Designing an antibody Fv against an HNH endonuclease

The starting design is an antibody Fv whose two chains, VH and VL, sit across a surface of an HNH endonuclease made mostly of loops and strands. All structures and binding outcomes here are computational predictions, and none comes from an assay.

Target sequence, possibly a single domain: MPPDVKFCYTCDSDEPHRPLTGKEKAWLKNRTGRRNVDEFLMCKAPSCRNVRTGFNKRPFDPVIRVPLPD

Starting design: VH: EVQLVQSGAEVKKPGASVKVSCKASGYTLTGFYIYWVRQAPGQGLEWIGEIDFYDGETNFNEKFKSRATLTVDTSTSTAYLELSSLRSEDTAVYYCARPGSKDYWGQGTLVTVSS VL: DIQMTQSPSSLSASVGDRVTITCKASQNIDDELAWFQQKPGKAPKGLIYSANILLSGVPSRFSGSGSGTDFTLTISSLQPEDFATYYCQQLDKKPLTFGQGTKVEIK

This is the structural model for those sequences.
């Protein structure tokens, strides 16, 4: 699948993004209280992990990043 | 254009602390991580940790967590690494970096720890 | 910690040669692998992230491949400015470990 290139608010640049994994979705649901987080994409730039939707480049304020696992 | 400018070289005795600064210019966004990486003479690269400029959240290499402090001052766009209880094996060039699809690296700060 | 093992530790090659450097992770890291170039006395410079995506401004002679545990950096036609040490780094789990480096020398 070609990378989903979208603007990343925190990188201030167009970056490849990917869908969240099941674990990441579970985390984001718990973090935000949302019932559905399937629309979120994570920035793949090194160490970024910022999240956006397809249309909303800044869905959260303050921004939310997927945690770097141990 | 984004630039990371680090503080100058330091010479320290064992047991002392050092604080290295990393000033970002030409880039006004908060919310990116600044990496800290070191390289001992003739050796490879070692990741120390990272800090989010937006909220000060950190991730550490556990090896350094008890002795390293990462901070940011958003008003001056400056990140800091403080390393305490220095030992001779802490002698290295310390780099800050902002990773991304275009990465930015500081010029490095040599910290020498000797008796 | 995830161990990153590069091969070879050093190599010599001629201008125009195809150079291949490998990096092996001690456990699955999916595609969370970056490559860096470092010249003596200089900071590292990113070349590739997510195993195969070139950073902005990196010449197209550089390419990356692999996933899981086995990764490769290829320089399709070595140039004199490619004399450097190359490092891989995994970005999957803390600590974000580097390989030990591969020194590329021009014959």
């Amino acid at each position: 699948m070609p990378p989903d290139v979208k603007f990343c608010y925190t990188c201030d640049s167009d970056e490849p993004h990917r869908p969240l994994t099941g674990k990441e979705k579970a985390w984001l649901k718990n973090r935000t209280g949302r019932r559905n987080v399937d629309e979120f994409l994570m920035c793949k730039a090194p160490s970024c992990r910022n999240v956006r939707t397809g249309f909303n480049k800044r869905p959260f304020d303050p921004v939310i990043r997927v945690p770097l696992p141990d | 254009e984004v630039q990371l400018v680090q503080s100058g070289a330091e010479v320290k005795k064992p047991g002392a602390s050092v604080k290295v600064s990393c000033k970002a210019s030409g880039y006004t966004l908060t919310g990116f991580y600044i990496y800290w990486v070191r390289q001992a003479p003739g050796q490879g690269l070692e990741w120390i940790g990272e800090i989010d400029f937006y909220d000060g959240e950190t991730n550490f290499n556990e090896k350094f967590k008890s002795r390293a402090t990462l901070t940011v001052d958003t008003s001056t766009s400056t990140a800091y690494l403080e390393l305490s209880s220095l030992r001779s094996e802490d002698t290295a060039v310390y780099y800050c970096a902002r990773p991304g699809s275009k990465d930015y690296w500081g010029q490095g700060t040599l910290v020498t720890v000797s008796s | 910690d995830i161990q990153m093992t590069q091969s070879p530790s050093s190599l010599s090659a001629s201008v125009g040669d195809r150079v291949t450097i490998t990096c092996k992770a001690s456990q699955n890291i999916d595609d969370e692998l970056a490559w860096f170039q470092q010249k003596p006395g200089k900071a590292p410079k990113g070349l590739i992230y997510s195993a195969n995506i070139l950073l902005s401004g990196v010449p197209s002679r550089f390419s990356g491949s692999g996933s899981g545990t086995d990764f490769t950096l290829t320089i399709s036609s070595l140039q004199p400015e490619d004399f450097a040490t190359y490092y891989c780094q995994q970005l999957d789990k803390k600590p974000l470990t580097f390989g030990q480096g591969t020194k590329v020398e021009i014959k």

Residues are numbered sequentially along each chain, not by an antibody scheme. Target Pro46 and Ser47 lie at the centre of the interface. VH Pro99, VL Tyr49 and VL Leu91 rest against the proline, while VH Tyr33, Tyr35 and Glu50 meet the serine. Around them, VH Asp52 pairs with target Arg65, VL Asp31 pairs with target Lys44, and CDR-L3 lies along target Leu68 to Asp70. Each round mutates the best design so far, called the baseline.

The first round combines VH Glu50→Asp with VL Leu91→Pro. Binding-wise, the variant is predicted to be severely impaired. Glu50 hydrogen-bonds to target Ser47 and forms a salt bridge with target Arg49, while Leu91 covers target Pro46. Aspartate has less reach and proline constrains the backbone, so either could be responsible, but the variant has no reliable pose to inspect.

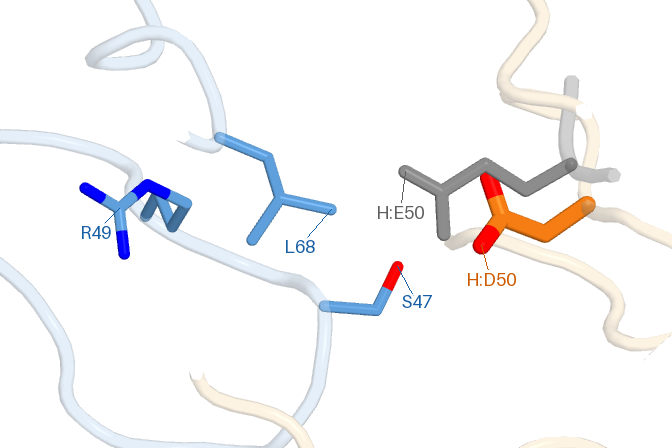
VH Glu50→Asp beside target Ser47, Arg49 and Leu68, with the old side chain gray, the new one orange and target residues blue. Only one of the repeated predictions is pictured each time, with dashes for its possible hydrogen bonds; some don't hold up in repeat predictions, and the text doesn't count them.

Round two makes VH Tyr35→Asp and VH Ser101→Asp. Predicted affinity for the target is sharply reduced. In the baseline, Tyr35 hydrogen-bonds to target Ser47 and Ser101 to target Glu15. No dependable pose emerges, though plausibly the first aspartate cannot replace the ring and the second is repelled by Glu15.

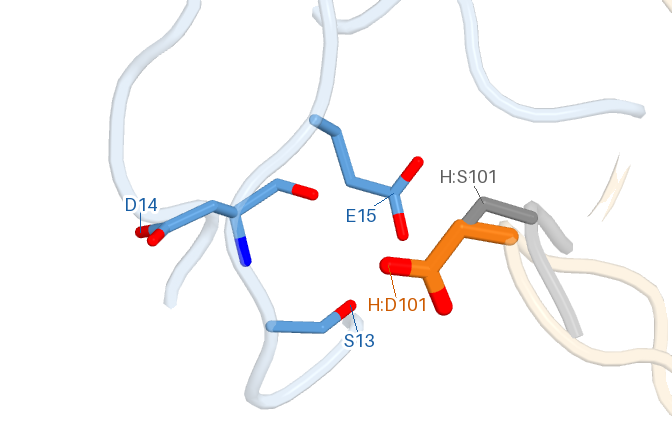
VH Ser101→Asp, laid onto the baseline pose, with target Ser13, Asp14 and Glu15.

Relative to the baseline, VH Tyr35→Leu with VL Ser50→Pro greatly weakens the predicted association. Leucine lacks the hydroxyl that Tyr35 offers target Ser47. Ser50 only grazes target Lys44, but proline could distort CDR-L2. The pose is again uncertain, and although both replacements of Tyr35 fare badly, neither is tested alone.

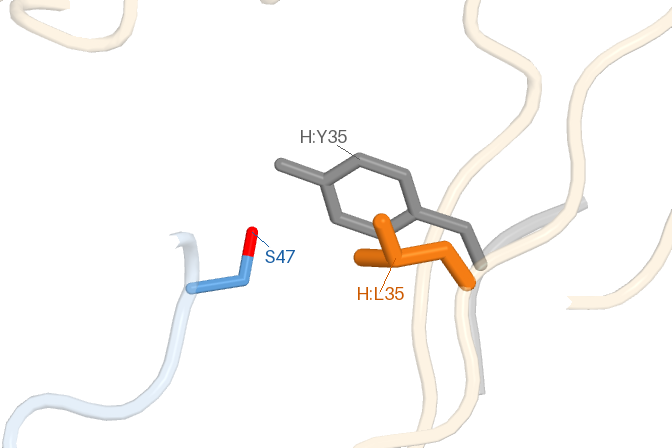
VH Tyr35→Leu beside target Ser47.

Round four concerns VH Asp55→Phe and VH Pro99→Leu, and predicted binding improves. Asp55 has no stable contact, whereas phenylalanine lies against the nonpolar target Pro62 and Val63. Leu99 still covers target Pro46 and adds backbone hydrogen bonding to target Ser47, perhaps because leucine has the amide hydrogen that proline lacks. VH Tyr33 also bonds to Ser47, while VH Glu50 stops doing so. Both mutations enter the baseline.

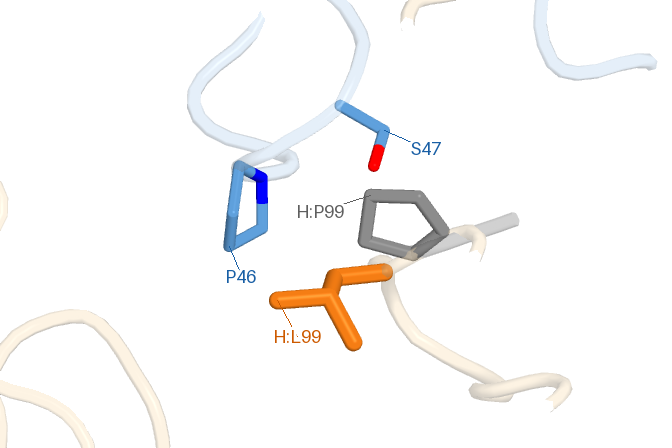
VH Pro99→Leu with target Pro46 and Ser47.

With VH Gly100→Asp and VL Asp92→Ser, the modelled grip on the target is looser than before. Both positions make only glancing contacts, before and after. However, the neighbouring VH Arg98 and Ser101 lose hydrogen bonds to target Cys11 and Glu15, which suggests that CDR-H3 accommodates an acid poorly in place of its glycine.

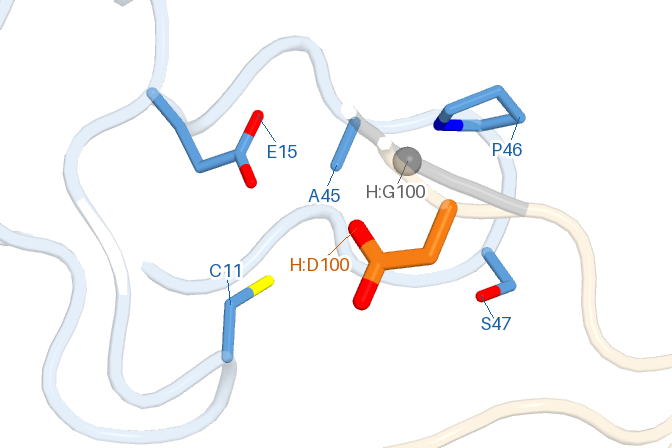
VH Gly100→Asp among target Cys11, Glu15, Ala45, Pro46 and Ser47.

Against the baseline, VH Arg98→Thr with VL Leu91→Phe is predicted to lose heavily on binding. Threonine is probably too short to reproduce the arginine's hydrogen bond to the backbone of target Cys11, and phenylalanine brings more bulk to the site beside target Pro46. Without a trustworthy pose, the two effects cannot be separated.

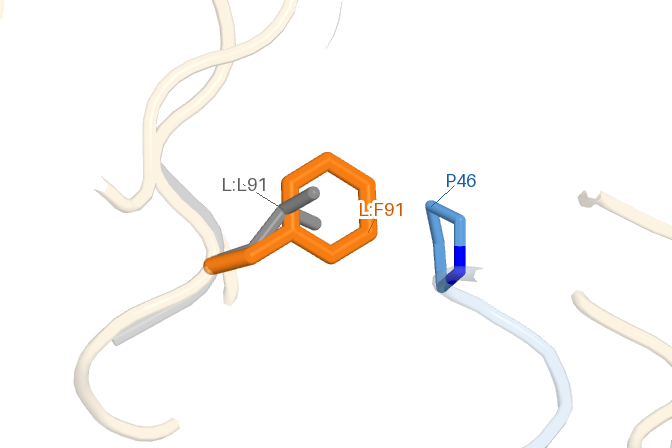
VL Leu91→Phe, laid onto the baseline pose, beside target Pro46.

Round seven pairs VH Gly31→Asp with VL Ser50→Tyr, and computed binding is impaired. Asp31 keeps the backbone hydrogen bond to target Arg65 and adds contact with target Thr10, while Tyr50 settles against target Lys44. Next door, however, VL Tyr49 loses its hold on target Glu15 and Pro16. New contacts may not repay the disturbance of existing ones.

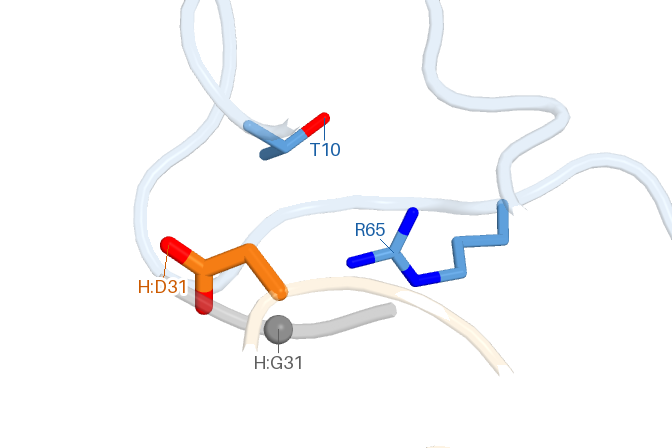
VH Gly31→Asp with target Thr10 and Arg65.

After VL Glu32→Tyr and VL Asp92→Gln, predicted affinity is improved. Glu32 gives up salt bridges with target Arg18 and Lys44, and the tyrosine hydrogen-bonds to Arg18 instead. Position 92 still only brushes target Leu68 and Pro69, but shedding its charge may help near target Asp70. VH Glu50 also regains its bond to target Ser47, as VH Tyr33 loses its bonds there. The pair is carried forward.

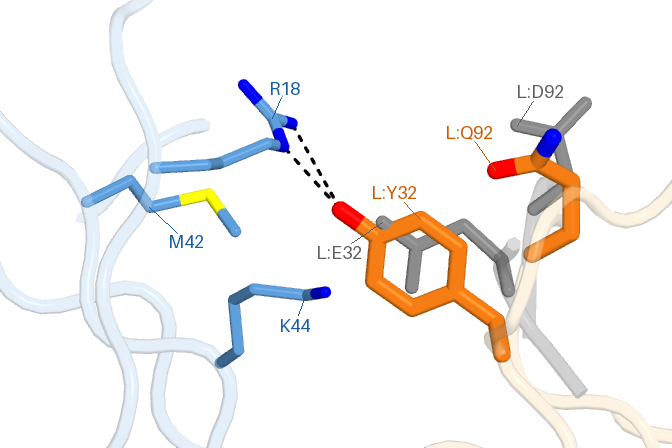
VL Glu32→Tyr and VL Asp92→Gln with target Arg18, Met42 and Lys44.

Relative to the baseline, VH Thr30→Val with VH Tyr33→Leu leaves the predicted association about the same. Valine turns a light touch on target Tyr9 into packing. Leucine loses the tyrosine's hydrogen bond to target Arg49 but still lies against Ser47 and Arg65 and adds Cys48, so position 33 may mainly need to fill space. Neither mutation is kept.

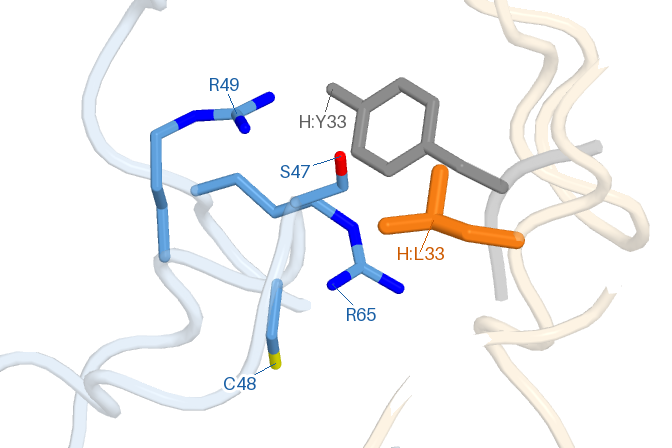
VH Tyr33→Leu among target Ser47, Cys48, Arg49 and Arg65.

Round ten brings VH Phe55→Gln and VH Ser101→Arg, and modelled binding improves. Glutamine exchanges the ring's packing for a hydrogen bond to the backbone of target Val63. Where serine made a hydrogen bond to target Glu15, arginine forms a salt bridge and also reaches the backbone of target Asp14. A long positive side chain seems well suited to this acidic strand, though the credit is shared. Both mutations join the baseline.

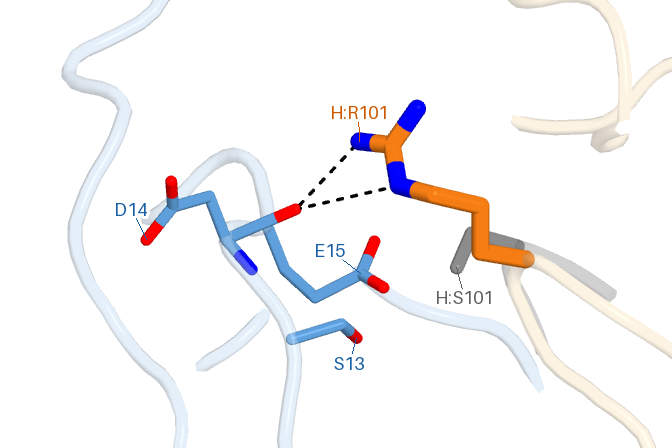
VH Ser101→Arg with target Ser13, Asp14 and Glu15.

The variant carrying VH Asp52→Tyr and VL Leu91→Asn has a looser predicted grip. Tyrosine leans on target Arg65 but cannot replace the salt bridge, and nearby VH Gln55 loses its bond to target Val63. The polar Asn91 leaves target Pro46 and merely skims Leu68, so two established contacts go at once.

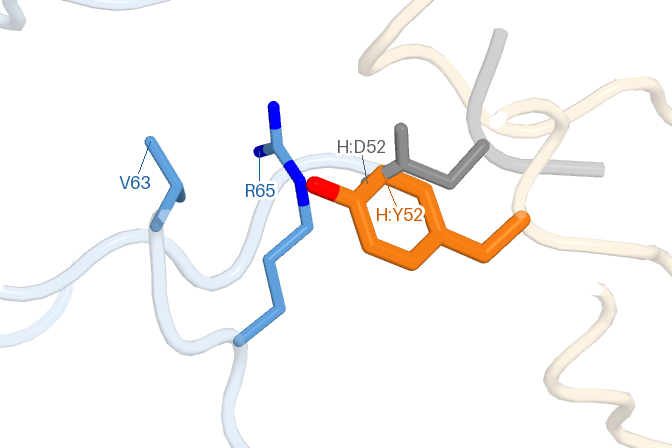
VH Asp52→Tyr with target Val63 and Arg65.

Against the baseline, VH Asp52→Tyr with VH Lys102→Asn is also predicted to lose on binding. Neither residue at 102 makes steady contact with the target, while Tyr52 again trades the salt bridge to target Arg65 for packing. That trade is the likeliest common cause in these two rounds.

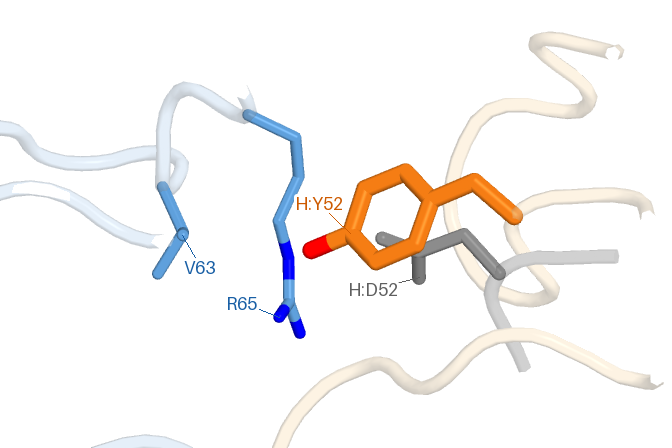
VH Asp52→Tyr, in the variant with VH Lys102→Asn, beside target Val63 and Arg65.

Binding-wise, VL Ser50→Gly with VL Leu96→Glu is predicted to be severely impaired. Glu96 still lies against target Leu68, but now places a charge on a hydrophobic side chain, which is probably costly. Glycine gives up the serine's faint contacts with target Pro16 and Lys44, and VL Tyr32 also comes off Lys44.

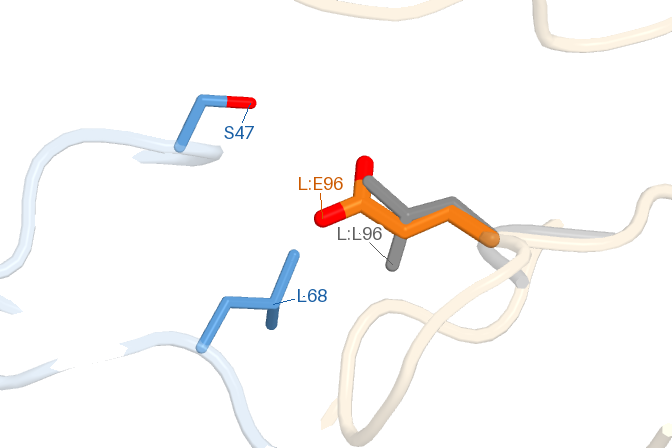
VL Leu96→Glu with target Ser47 and Leu68.

Following VH Gln55→Arg and VH Leu99→Tyr, computed affinity is reduced. Arg55 keeps the bond to target Val63 and adds packing on Pro62, but brings its positive charge close to target Arg31. Tyr99 still covers target Pro46, yet VH Arg101 loses its bonds to target Asp14 and Glu15. Charge repulsion and a crowded CDR-H3 are both plausible causes.

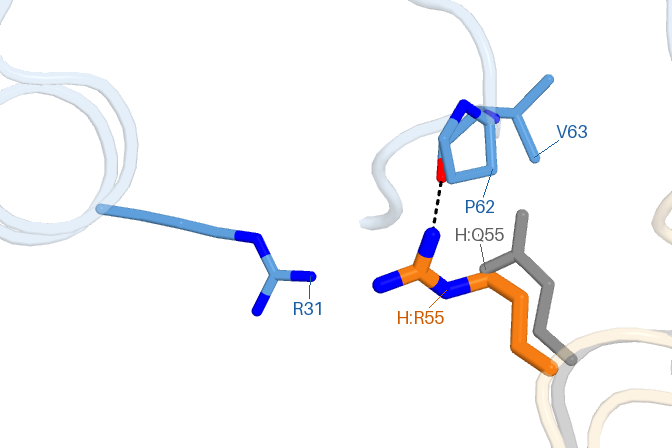
VH Gln55→Arg with target Arg31, Pro62 and Val63.

Relative to the baseline, VH Tyr33→Trp with VL Leu91→Phe scarcely alters the predicted association. Tryptophan retains the packing on target Ser47 and Arg65 and adds hydrogen bonds to the backbone of Ser47 and Cys48, but VH Arg101 loses its salt bridge. Phe91 covers target Pro46 as leucine does. Its acceptance here points to VH Arg98→Thr as the problem in round six, although the surrounding design differs. The baseline stays.

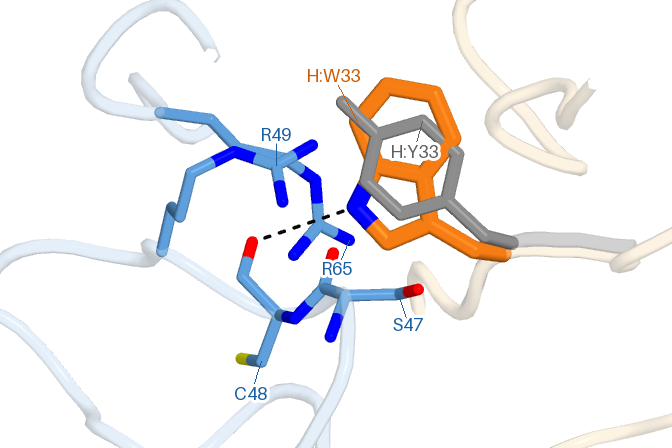
VH Tyr33→Trp among target Ser47, Cys48, Arg49 and Arg65.

Round sixteen concerns VL Ser50→Gly and VL Lys94→Leu, and predicted binding worsens greatly. Leucine keeps the contact with target Leu68 and the backbone bond to Pro69, but forfeits the salt bridge to Asp70. VH Arg101 loses its salt bridge too. Gly50 again has no steady contact, and because it appears in two large losses, Leu94 and the earlier Glu96 cannot be blamed alone.

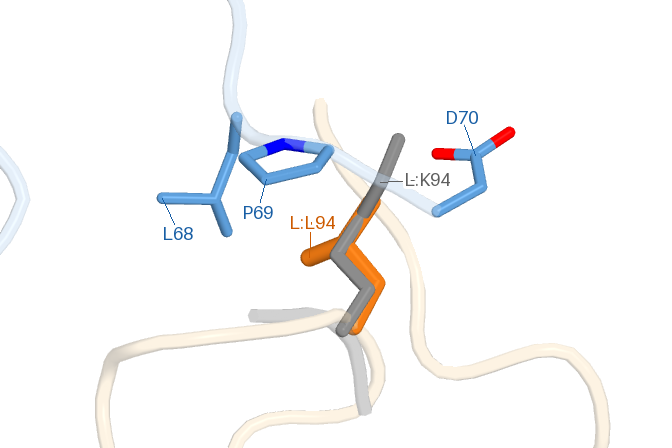
VL Lys94→Leu with target Leu68, Pro69 and Asp70.

With VH Thr30→Pro and VL Tyr49→Leu, the expected grip is looser than before. In this baseline, Thr30 touches target Tyr9 and hydrogen-bonds to the backbone of Thr10, and proline keeps only the Tyr9 contact. Tyr49, a framework residue, bonds to target Glu15 and covers Ala45 and Pro46, whereas leucine packs only against Pro16. Both lost hydroxyls may matter, as may the disappearance of the VH Arg101 salt bridge.

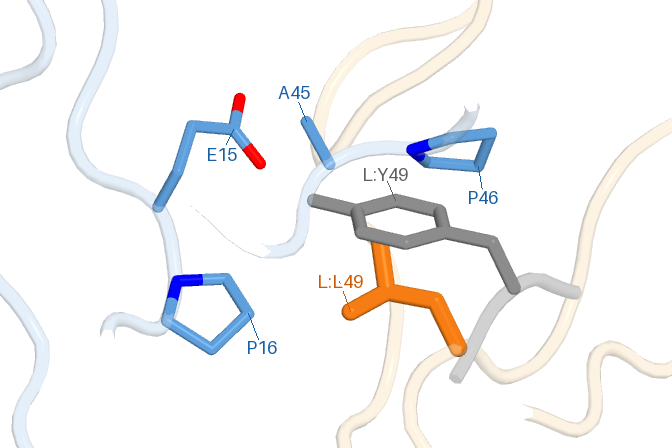
VL Tyr49→Leu with target Glu15, Pro16, Ala45 and Pro46.

Against the baseline, VH Thr30→Trp with VH Asn59→Arg likely ties on predicted binding. Tryptophan stays on target Tyr9 but loses the bond to Thr10. Arginine retains the asparagine's packing on target Leu68 and adds a hydrogen bond to the backbone of Ser47, though it approaches the like charge of target Arg49. Gains and costs seem to cancel, and the pair is not adopted.

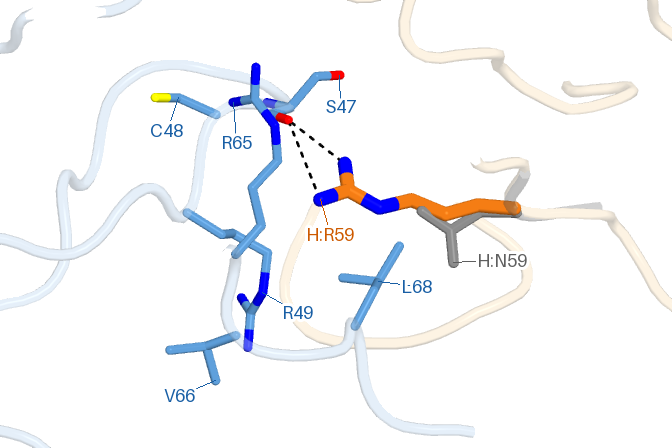
VH Asn59→Arg with target Ser47, Cys48, Arg49, Arg65, Val66 and Leu68.

The best design overall is the one from round ten, which differs from the start by VH Asp55→Gln, Pro99→Leu and Ser101→Arg, and VL Glu32→Tyr and Asp92→Gln. It is predicted to bind far better than the starting design, with moderate confidence in the modelled interface.

Final design: VH: EVQLVQSGAEVKKPGASVKVSCKASGYTLTGFYIYWVRQAPGQGLEWIGEIDFYQGETNFNEKFKSRATLTVDTSTSTAYLELSSLRSEDTAVYYCARLGRKDYWGQGTLVTVSS VL: DIQMTQSPSSLSASVGDRVTITCKASQNIDDYLAWFQQKPGKAPKGLIYSANILLSGVPSRFSGSGSGTDFTLTISSLQPEDFATYYCQQLQKKPLTFGQGTKVEIK

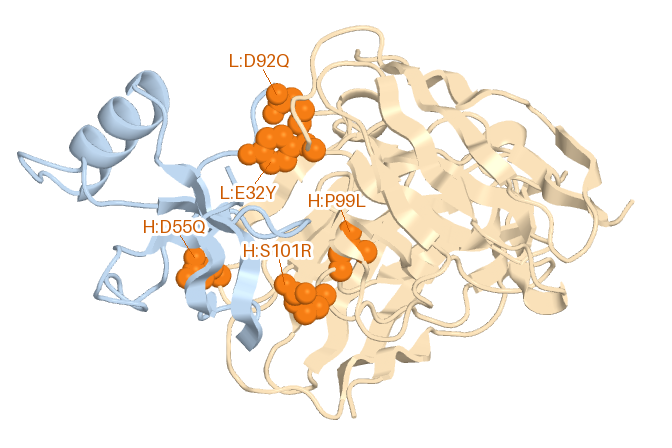
The final complex, with the target pale blue, the binder pale orange and side chains that differ from the start as orange spheres.

Since every round changes two residues, the preferences at single positions remain inferences. The predictions favor nonpolar cover for target Pro46 and Leu68, with leucine at VH 99 and VL 96 and leucine or phenylalanine at VL 91. VH 33 accepts tyrosine, leucine or tryptophan against target Ser47 and Arg65. Around this core they favor matched charges: VH Asp52 for target Arg65, VH Arg101 for target Glu15, VL Asp31 for target Lys44 and VL Lys94 for target Asp70. Neutral hydrogen-bonding side chains complete the interface, with VH Gln55 at target Val63, VL Tyr32 at target Arg18 and VL Tyr49 at target Glu15.

The predictions also favor leaving VH Tyr35, Glu50 and Arg98 and VL Ser50 alone, even though only Glu50 makes a firm contact in the final model. They argue against acids at VH 100 and 101, charge against target Leu68 at VL 96, a positive charge near target Arg31, and added bulk that costs a neighbour its hydrogen bond or salt bridge.